Researcher: The target is cobalamin-binding protein: MAIQHEFAQLTVPSSPLRAAYLIWKEPYMTVGGDTFIHHLLEKAGFQNCFAGRSRYPAVTIDELQQSGCEVVLLSSEPYPFREKQAAELQAQLPASRVLLVDGEMFSWYGSRLIKSPAYFRSLHTTLMA

The starting minibinder is: SRLVELAQRAWREGLEAFIPLMRYVKENGISDGMRRFFIEMFADRFGMTPEELEEYVKKALGQ

Here is the predicted structure of the unmutated complex.
């Protein structure tokens, strides 16, 4: 009930940012359209560039570039992306904005899911700056 | 970290190397959600469904 209420308060942008959400490195792995994370991305106002894929496909830097994603979101889990990995990827993706995000806010197993809508609002504020 | 190293090794080396990863997950109290992530991440890599990989892991770990 509280989680549903918090998500109902979230305003989805009329022109959602195209995003790729990465959960792993070596290889990079993203989320497909049949995942819980995909549905939270859409609730958060993102368009998943890999919505046509299933589960957690491996993707190359070239595939990320070719997807046209405007934002690349690096999850804190299961791979512990940190500032070093974000800088490395940003250098390889100059046309995209690479951003570290809290993976618990995007997962069904996260204990902080009730806080996800507020987190998503602050994330969009960061991206609009 | 050891978790990351074991998982990256499993991706490079294949199914036999996945068992040390999943043993580490079990023995170090890694969450069920994280365990599920690894099963779903690697199933296609090994040519399995997540359910088939889950059964393989259970048999290999004596569960």
């Amino acid at each position: 009930m509280a989680i549903q209420h918090e998500f109902a308060q979230l305003t989805v942008p009329s022109s959602p940012l195209r995003a790729a959400y990465l959960i792993w490195k070596e290889p990079y792995m993203t989320v497909g359209g049949d995942t819980f994370i995909h549905h939270l991305l859409e609730k958060a106002g993102f368009q998943n560039c890999f919505a046509g894929r299933s589960r957690y496909p491996a993707v190359t830097i070239d595939e990320l570039q070719q997807s046209g994603c405007e934002v690349v979101l690096l999850s804190s889990e299961p791979y512990p992306f940190r500032e070093k990995q974000a800088a490395e990827l940003q250098a390889q993706l100059p046309a995209s904005r690479v951003l570290l995000v809290d993976g618990e806010m995007f997962s069904w197993y996260g204990s902080r899911l009730i806080k996800s809508p507020a987190y998503f609002r602050s994330l969009h504020t960061t991206l609009m700056a | 970290s050891r978790l990351v190293e074991l998982a990256q090794r499993a991706w490079r080396e294949g199914l036999e190397a996945f068992i040390p990863l999943m043993r580490y997950v079990k023995e170090n109290g890694i969450s069920d959600g994280m365990r599920r992530f690894f099963i779903e991440m690697f199933a296609d890599r090994f040519g399995m469904t997540p359910e088939e990989l889950e059964e393989y892991v259970k048999k290999a770990l004596g569960q």

Modeller: All structures and binding effects here are computed predictions, not measurements.

Researcher: The first candidate makes binder replacements L3F and Q8R. L3 has no steady contact; Q8 lies against target W24 and E26 and hydrogen-bonds to the K25 backbone. Is this a weaker or stronger partner?

Modeller: Far weaker, the prediction says. No reliable pose emerges, and the two replacements can't be judged separately.

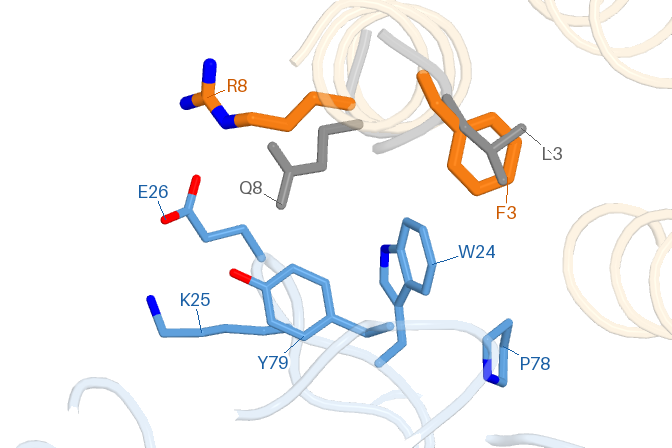
Q8R and L3F overlaid on the earlier pose near target W24, K25 and E26, with old side chains gray, new ones orange and target residues blue. Dashes in these pictures mark polar contacts in a single prediction; the discussion ignores those that don't recur across predictions.

Researcher: Binder M41 nestles among target I23, W24, M29 and Y56, and binder D44 forms a salt bridge with target R55. Is M41Y with D44E enhancing, neutral or detrimental?

Modeller: Severely detrimental in the model, which finds no convincing complex. Glutamate keeps the charge, so I suspect the rigid tyrosine fits poorly where methionine could bend, though either could be responsible.

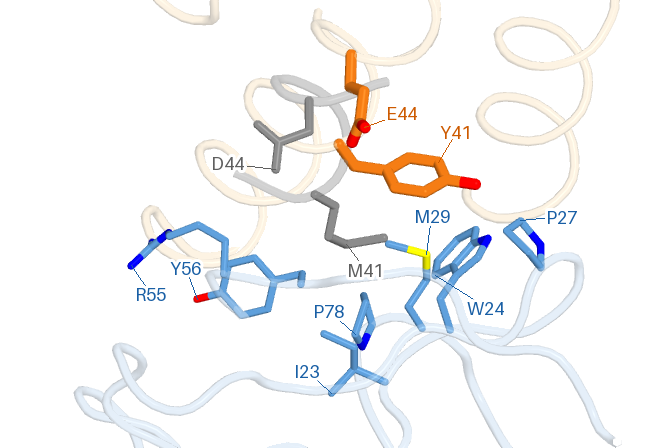
M41Y and D44E with target I23, W24, M29, R55 and Y56.

Researcher: Where does Q8R alone stand, changing the glutamine beside the target's W24–E26 loop?

Modeller: Far behind the baseline in predicted binding, with no dependable placement. This replacement is damaging without L3F, perhaps because arginine overshoots the backbone hydrogen bond.

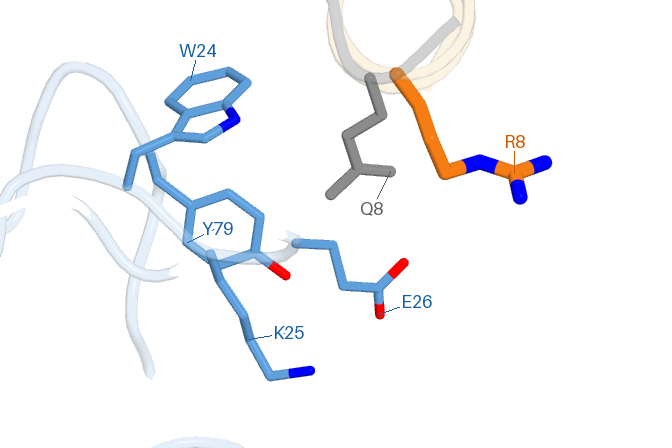
Q8R overlaid on the earlier pose near target W24, K25 and E26.

Researcher: How would Q8K, at that same loop contact, change the interaction?

Modeller: It is predicted to weaken it greatly, leaving the pose uncertain. A positive charge might seem suited to target E26, but apparently it can't substitute for glutamine's fit.

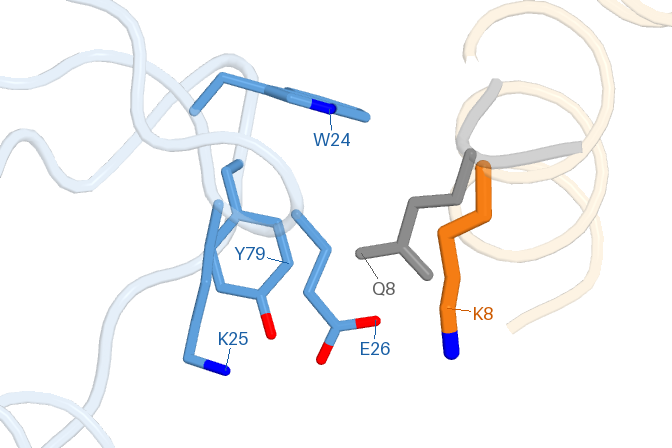
Q8K overlaid on the earlier pose near target W24, K25 and E26.

Researcher: Binder A7 touches target W24, and binder M41 sits among target I23, W24, M29 and Y56. Is A7S with M41Q weaker or stronger?

Modeller: Much weaker, it appears from the model, and no trustworthy pose results. Both put polar groups against a largely nonpolar surface, which may cost hydration without repaying it in hydrogen bonds.

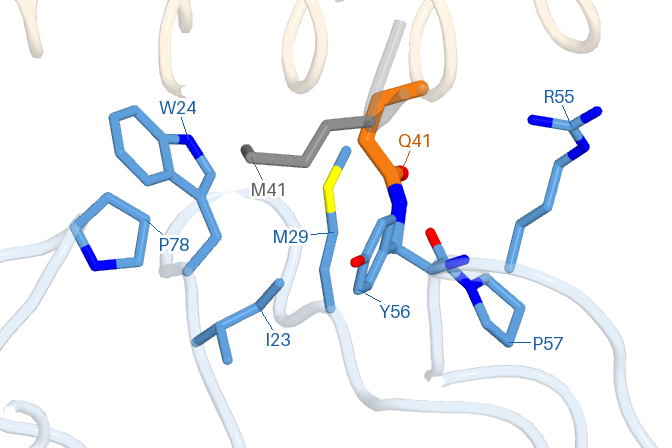
M41Q with target I23, W24, M29 and Y56.

Researcher: On the binder's third helix, M34 rests on target P78 and E40 on target Y56. How would you classify M34Y with E40Q?

Modeller: Enhancing, by prediction, so this candidate becomes the baseline. Y34 keeps the contact with target P78, while Q40 meets target R55 as well as Y56. Aromatic rings often sit well on proline, and a neutral amide may be easier to bury than a carboxylate. Neither replacement can claim the gain alone.

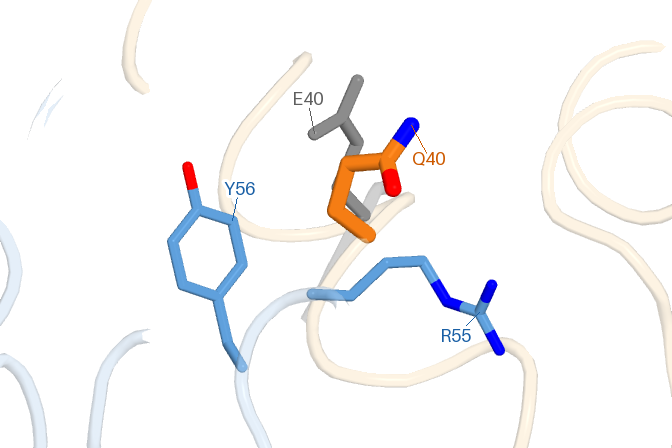
E40Q with target R55 and Y56.

Researcher: Binder A7 and F38 both contact target W24. Where does A7L with F38L stand?

Modeller: Far behind the new baseline, as modelled, with no credible docking. Leucine could crowd the tryptophan at position 7, remove aromatic contact at 38, or both.

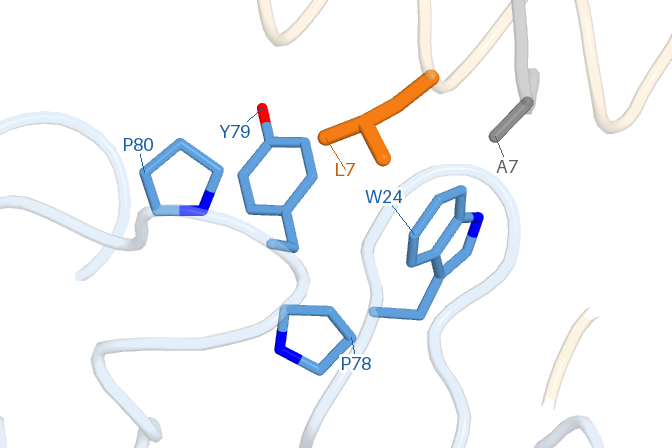
A7L with target W24, P78, Y79 and P80.

Researcher: Binder Q8 holds the target's W24–E26 loop, and in this baseline binder R36 leans on target Y109. What would Q8R with R36L do?

Modeller: The interaction is expected to weaken sharply. The binder shifts, R8 only grazes target E77 and Y79, and L36 has no lasting contact. Losing the glutamine's hold on the loop may be explanation enough.

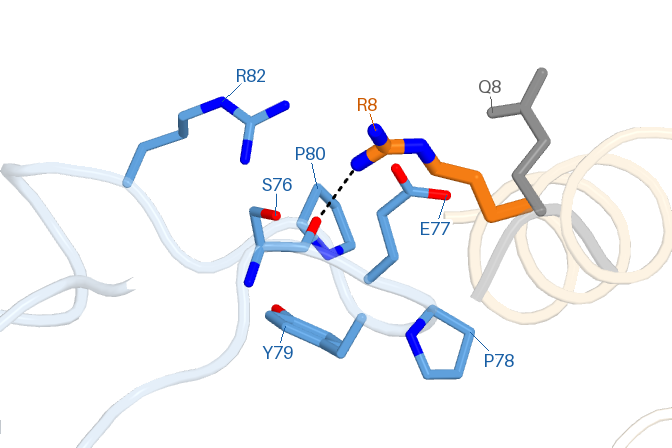
Q8R near target E77, P78 and Y79, with the old binder overlaid on the new pose.

Researcher: Binder G33 just brushes target Y109. Does G33I make a weaker or stronger partner?

Modeller: A far weaker one in the prediction, without a settled pose. Glycine's slight contact may reflect a lack of room for a bulky side chain.

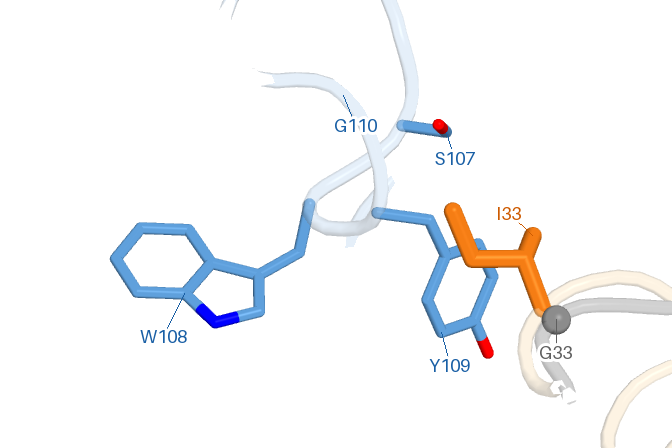
G33I overlaid on the earlier pose near target W108 and Y109.

Researcher: Take G33W with Y34L, changing that glycine by target Y109 and the tyrosine on target P78. Enhancing, neutral or detrimental?

Modeller: Strongly detrimental, as computed. W33 finds no steady contact, L34 stays on target P78, and binder F37 trades target I37 for I23. Bulk at 33 again seems unhelpful, though losing the ring at 34 may contribute.

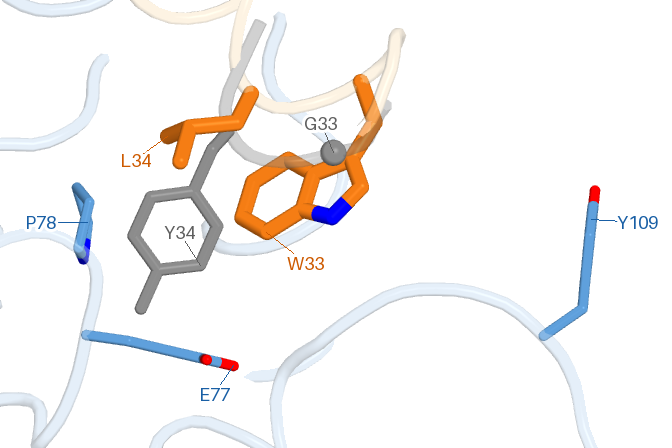
Y34L and G33W with target E77, P78 and Y109.

Researcher: Where does Q8D stand, replacing the glutamine that bonds to the target's K25 backbone?

Modeller: Far behind in predicted binding, and its placement is unreliable. Aspartate is shorter, lacks the amide's hydrogen-bond donor and would probably bring negative charge near target E26.

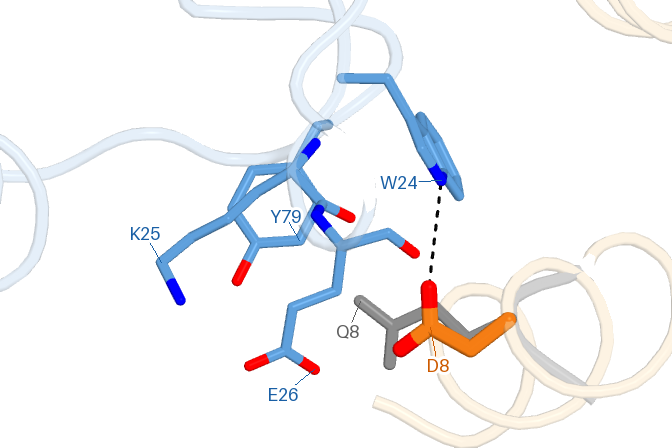
Q8D with target W24, K25 and E26.

Researcher: Binder V4 contacts target Y79 and P80, and binder F37 contacts target I37, Y56 and P78. How would V4L with F37M change things?

Modeller: They would weaken the predicted interaction. L4 adds target W24, and M37 swaps target I37 for I23, but binder Q8 loses its loop contacts, including the hydrogen bond. The larger leucine may displace it, though the pair prevents a firm assignment.

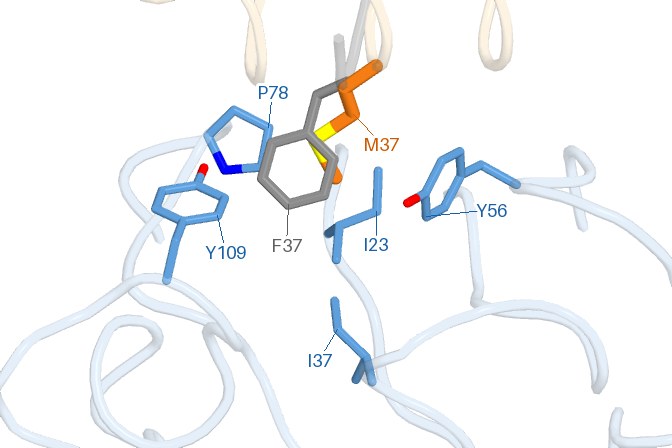
F37M with target I23, I37, Y56 and P78.

Researcher: Binder A7 sits against target W24. Is the A7G candidate weaker or stronger?

Modeller: Stronger, according to the model, and it becomes the baseline. G7 now only skims target W24. Glycine usually destabilizes a helix, but removing the methyl may let the tryptophan settle better among its other neighbours. That fits the poor candidates with serine and leucine here, although both carried a second replacement.

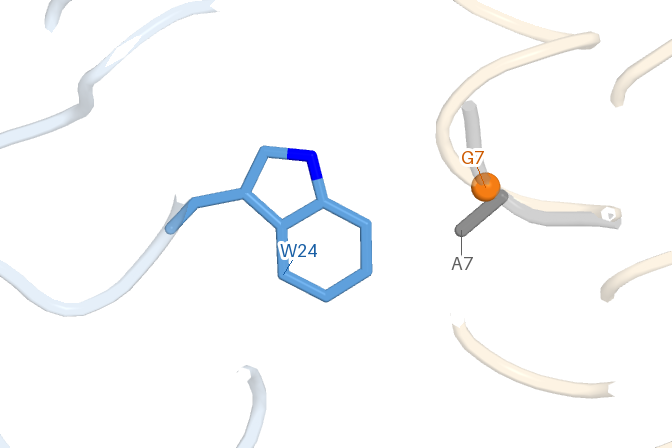
A7G with target W24.

Researcher: Binder L3 now grazes target W24, while binder F37 lies against target I37, Y56 and P78. How do you classify L3R with F37Q?

Modeller: Highly detrimental in the prediction, with no well-defined complex. Both exchange hydrophobic side chains for polar ones, and I can't tell which matters more.

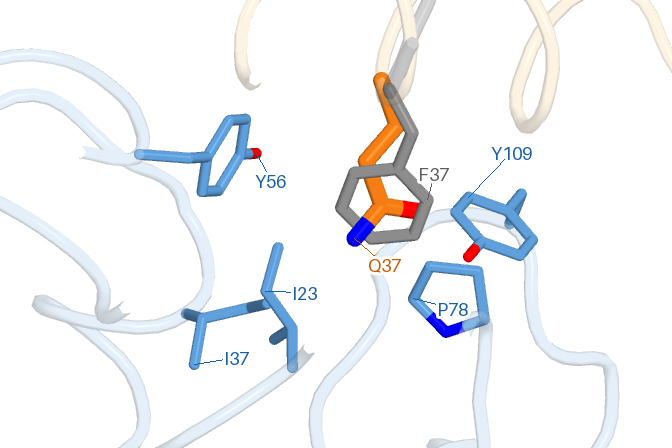
F37Q overlaid on the earlier pose near target I37, Y56 and P78.

Researcher: Binder W11 covers target P27, M29 and A58. Where does W11F stand?

Modeller: Far behind the baseline, as predicted. F11 keeps target M29 but otherwise meets I23 and Y56. Elsewhere, binder Y34, F37 and Q40 lose target P78, I37 and R55, respectively. The larger indole probably spans its patch in a way that positions the whole binder.

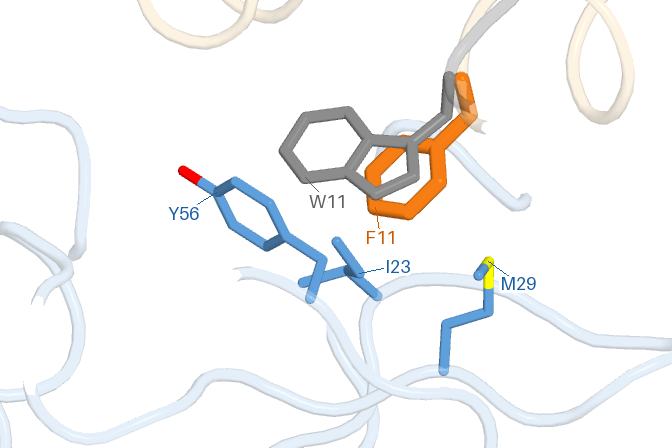
W11F near target I23, M29 and Y56, with the old binder overlaid on the new pose.

Researcher: How would V4E with Q8R change the interaction, given binder V4 on target Y79 and P80, and binder Q8 on the target's W24–E26 loop?

Modeller: It would weaken greatly in the model. R8 forms a salt bridge with target E26, but the backbone hydrogen bond is gone. E4 touches and hydrogen-bonds to target Y79, yet also sits near the like-charged E26. The new polar bonds apparently don't repay those costs.

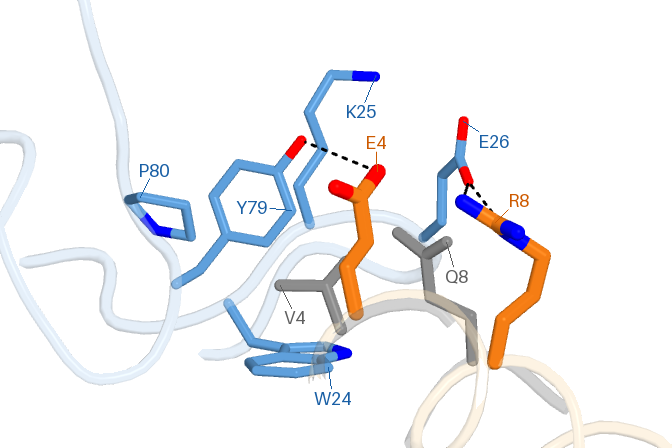
V4E and Q8R with target K25, E26, Y79 and P80.

Researcher: Q8N shortens the side chain at that loop but keeps its amide. Weaker or stronger?

Modeller: Predicted weaker, though less drastically than with the charged replacements. N8 hydrogen-bonds to target W24 and E26 but misses the K25 backbone. Both glutamine's neutral amide and its reach seem to matter.

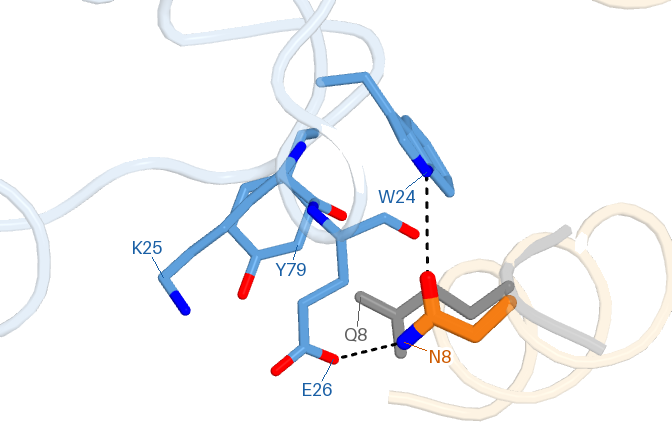
Q8N with target W24, K25 and E26.

Researcher: Binder W11 spans target P27, M29 and A58. In this baseline, binder Y34 lies on target E77 and P78 and hydrogen-bonds to E77. What is the effect of W11H with Y34N?

Modeller: Very detrimental, by prediction. H11 retains only target P27, and N34 merely brushes target E77, P78 and Y109. Binder F38 and D44 gain contact with target P78 and R55, while binder Q40 and M41 lose target R55 and Y56. The smaller, more polar side chains probably leave both patches poorly covered.

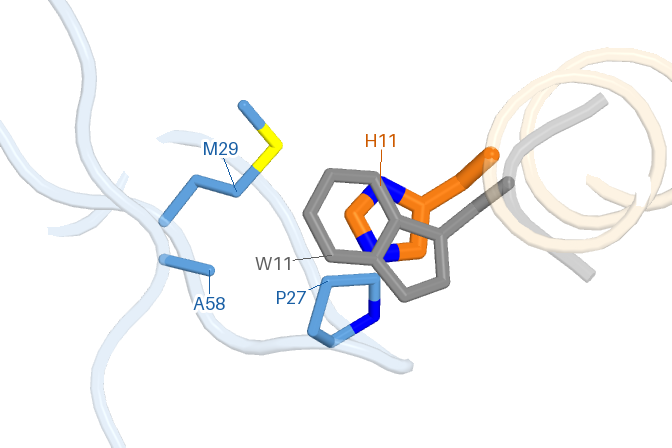
W11H with target P27, M29 and A58.

Researcher: Where does F37T stand, removing the ring that meets target I37, Y56 and P78?

Modeller: About level in predicted binding, so the baseline stays. T37 touches only target Y56, and binder V4 picks up target W24. The contacts don't readily explain this tolerance, but the ring appears dispensable.

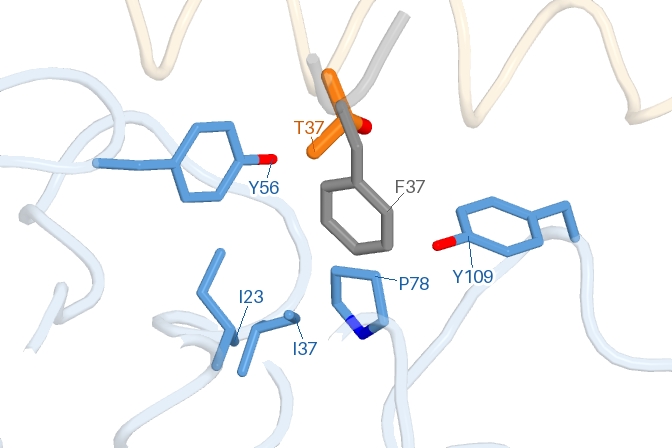
F37T with target I37, Y56 and P78.

Researcher: Which design is best overall?

Modeller: The one carrying A7G, M34Y and E40Q. It is predicted to bind far better than the start, with a confidently modelled interface.

Its sequence is: SRLVELGQRAWREGLEAFIPLMRYVKENGISDGYRRFFIQMFADRFGMTPEELEEYVKKALGQ

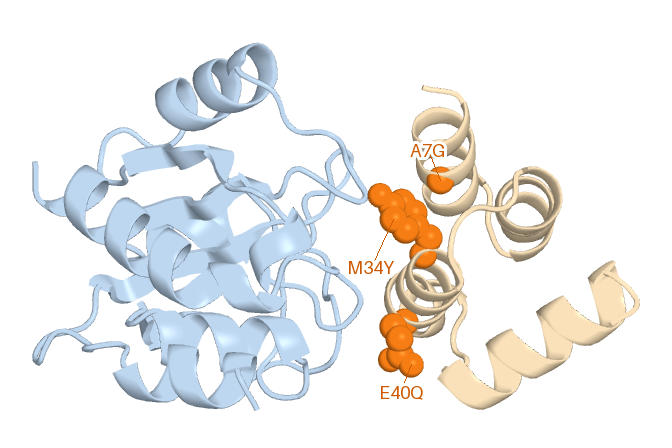
The final complex, with the target pale blue, the binder pale orange and side chains that differ from the start as orange spheres.

Researcher: What does this target want from a binder?

Modeller: On the binder's first helix, the predictions favor glutamine at 8 to reach the target's K25 backbone, tryptophan at 11 across target P27, M29 and A58, and glycine at 7 beside target W24. On the third helix, they favor keeping glycine at 33, and pairing tyrosine at 34, against target E77 and P78, with glutamine at 40, against target R55 and Y56.

The best design also keeps V4 on target Y79 and P80, F38 on target W24, flexible M41 in the patch around target I23 and M29, and D44 paired with target R55. These were only changed in pairs, so their individual importance is less certain. Position 37 tolerates threonine despite losing contacts.

The predictions argue against charge or shortening at 8, a smaller ring at 11 and bulk at 33, and more tentatively against bulk at 7 or polar side chains at 41.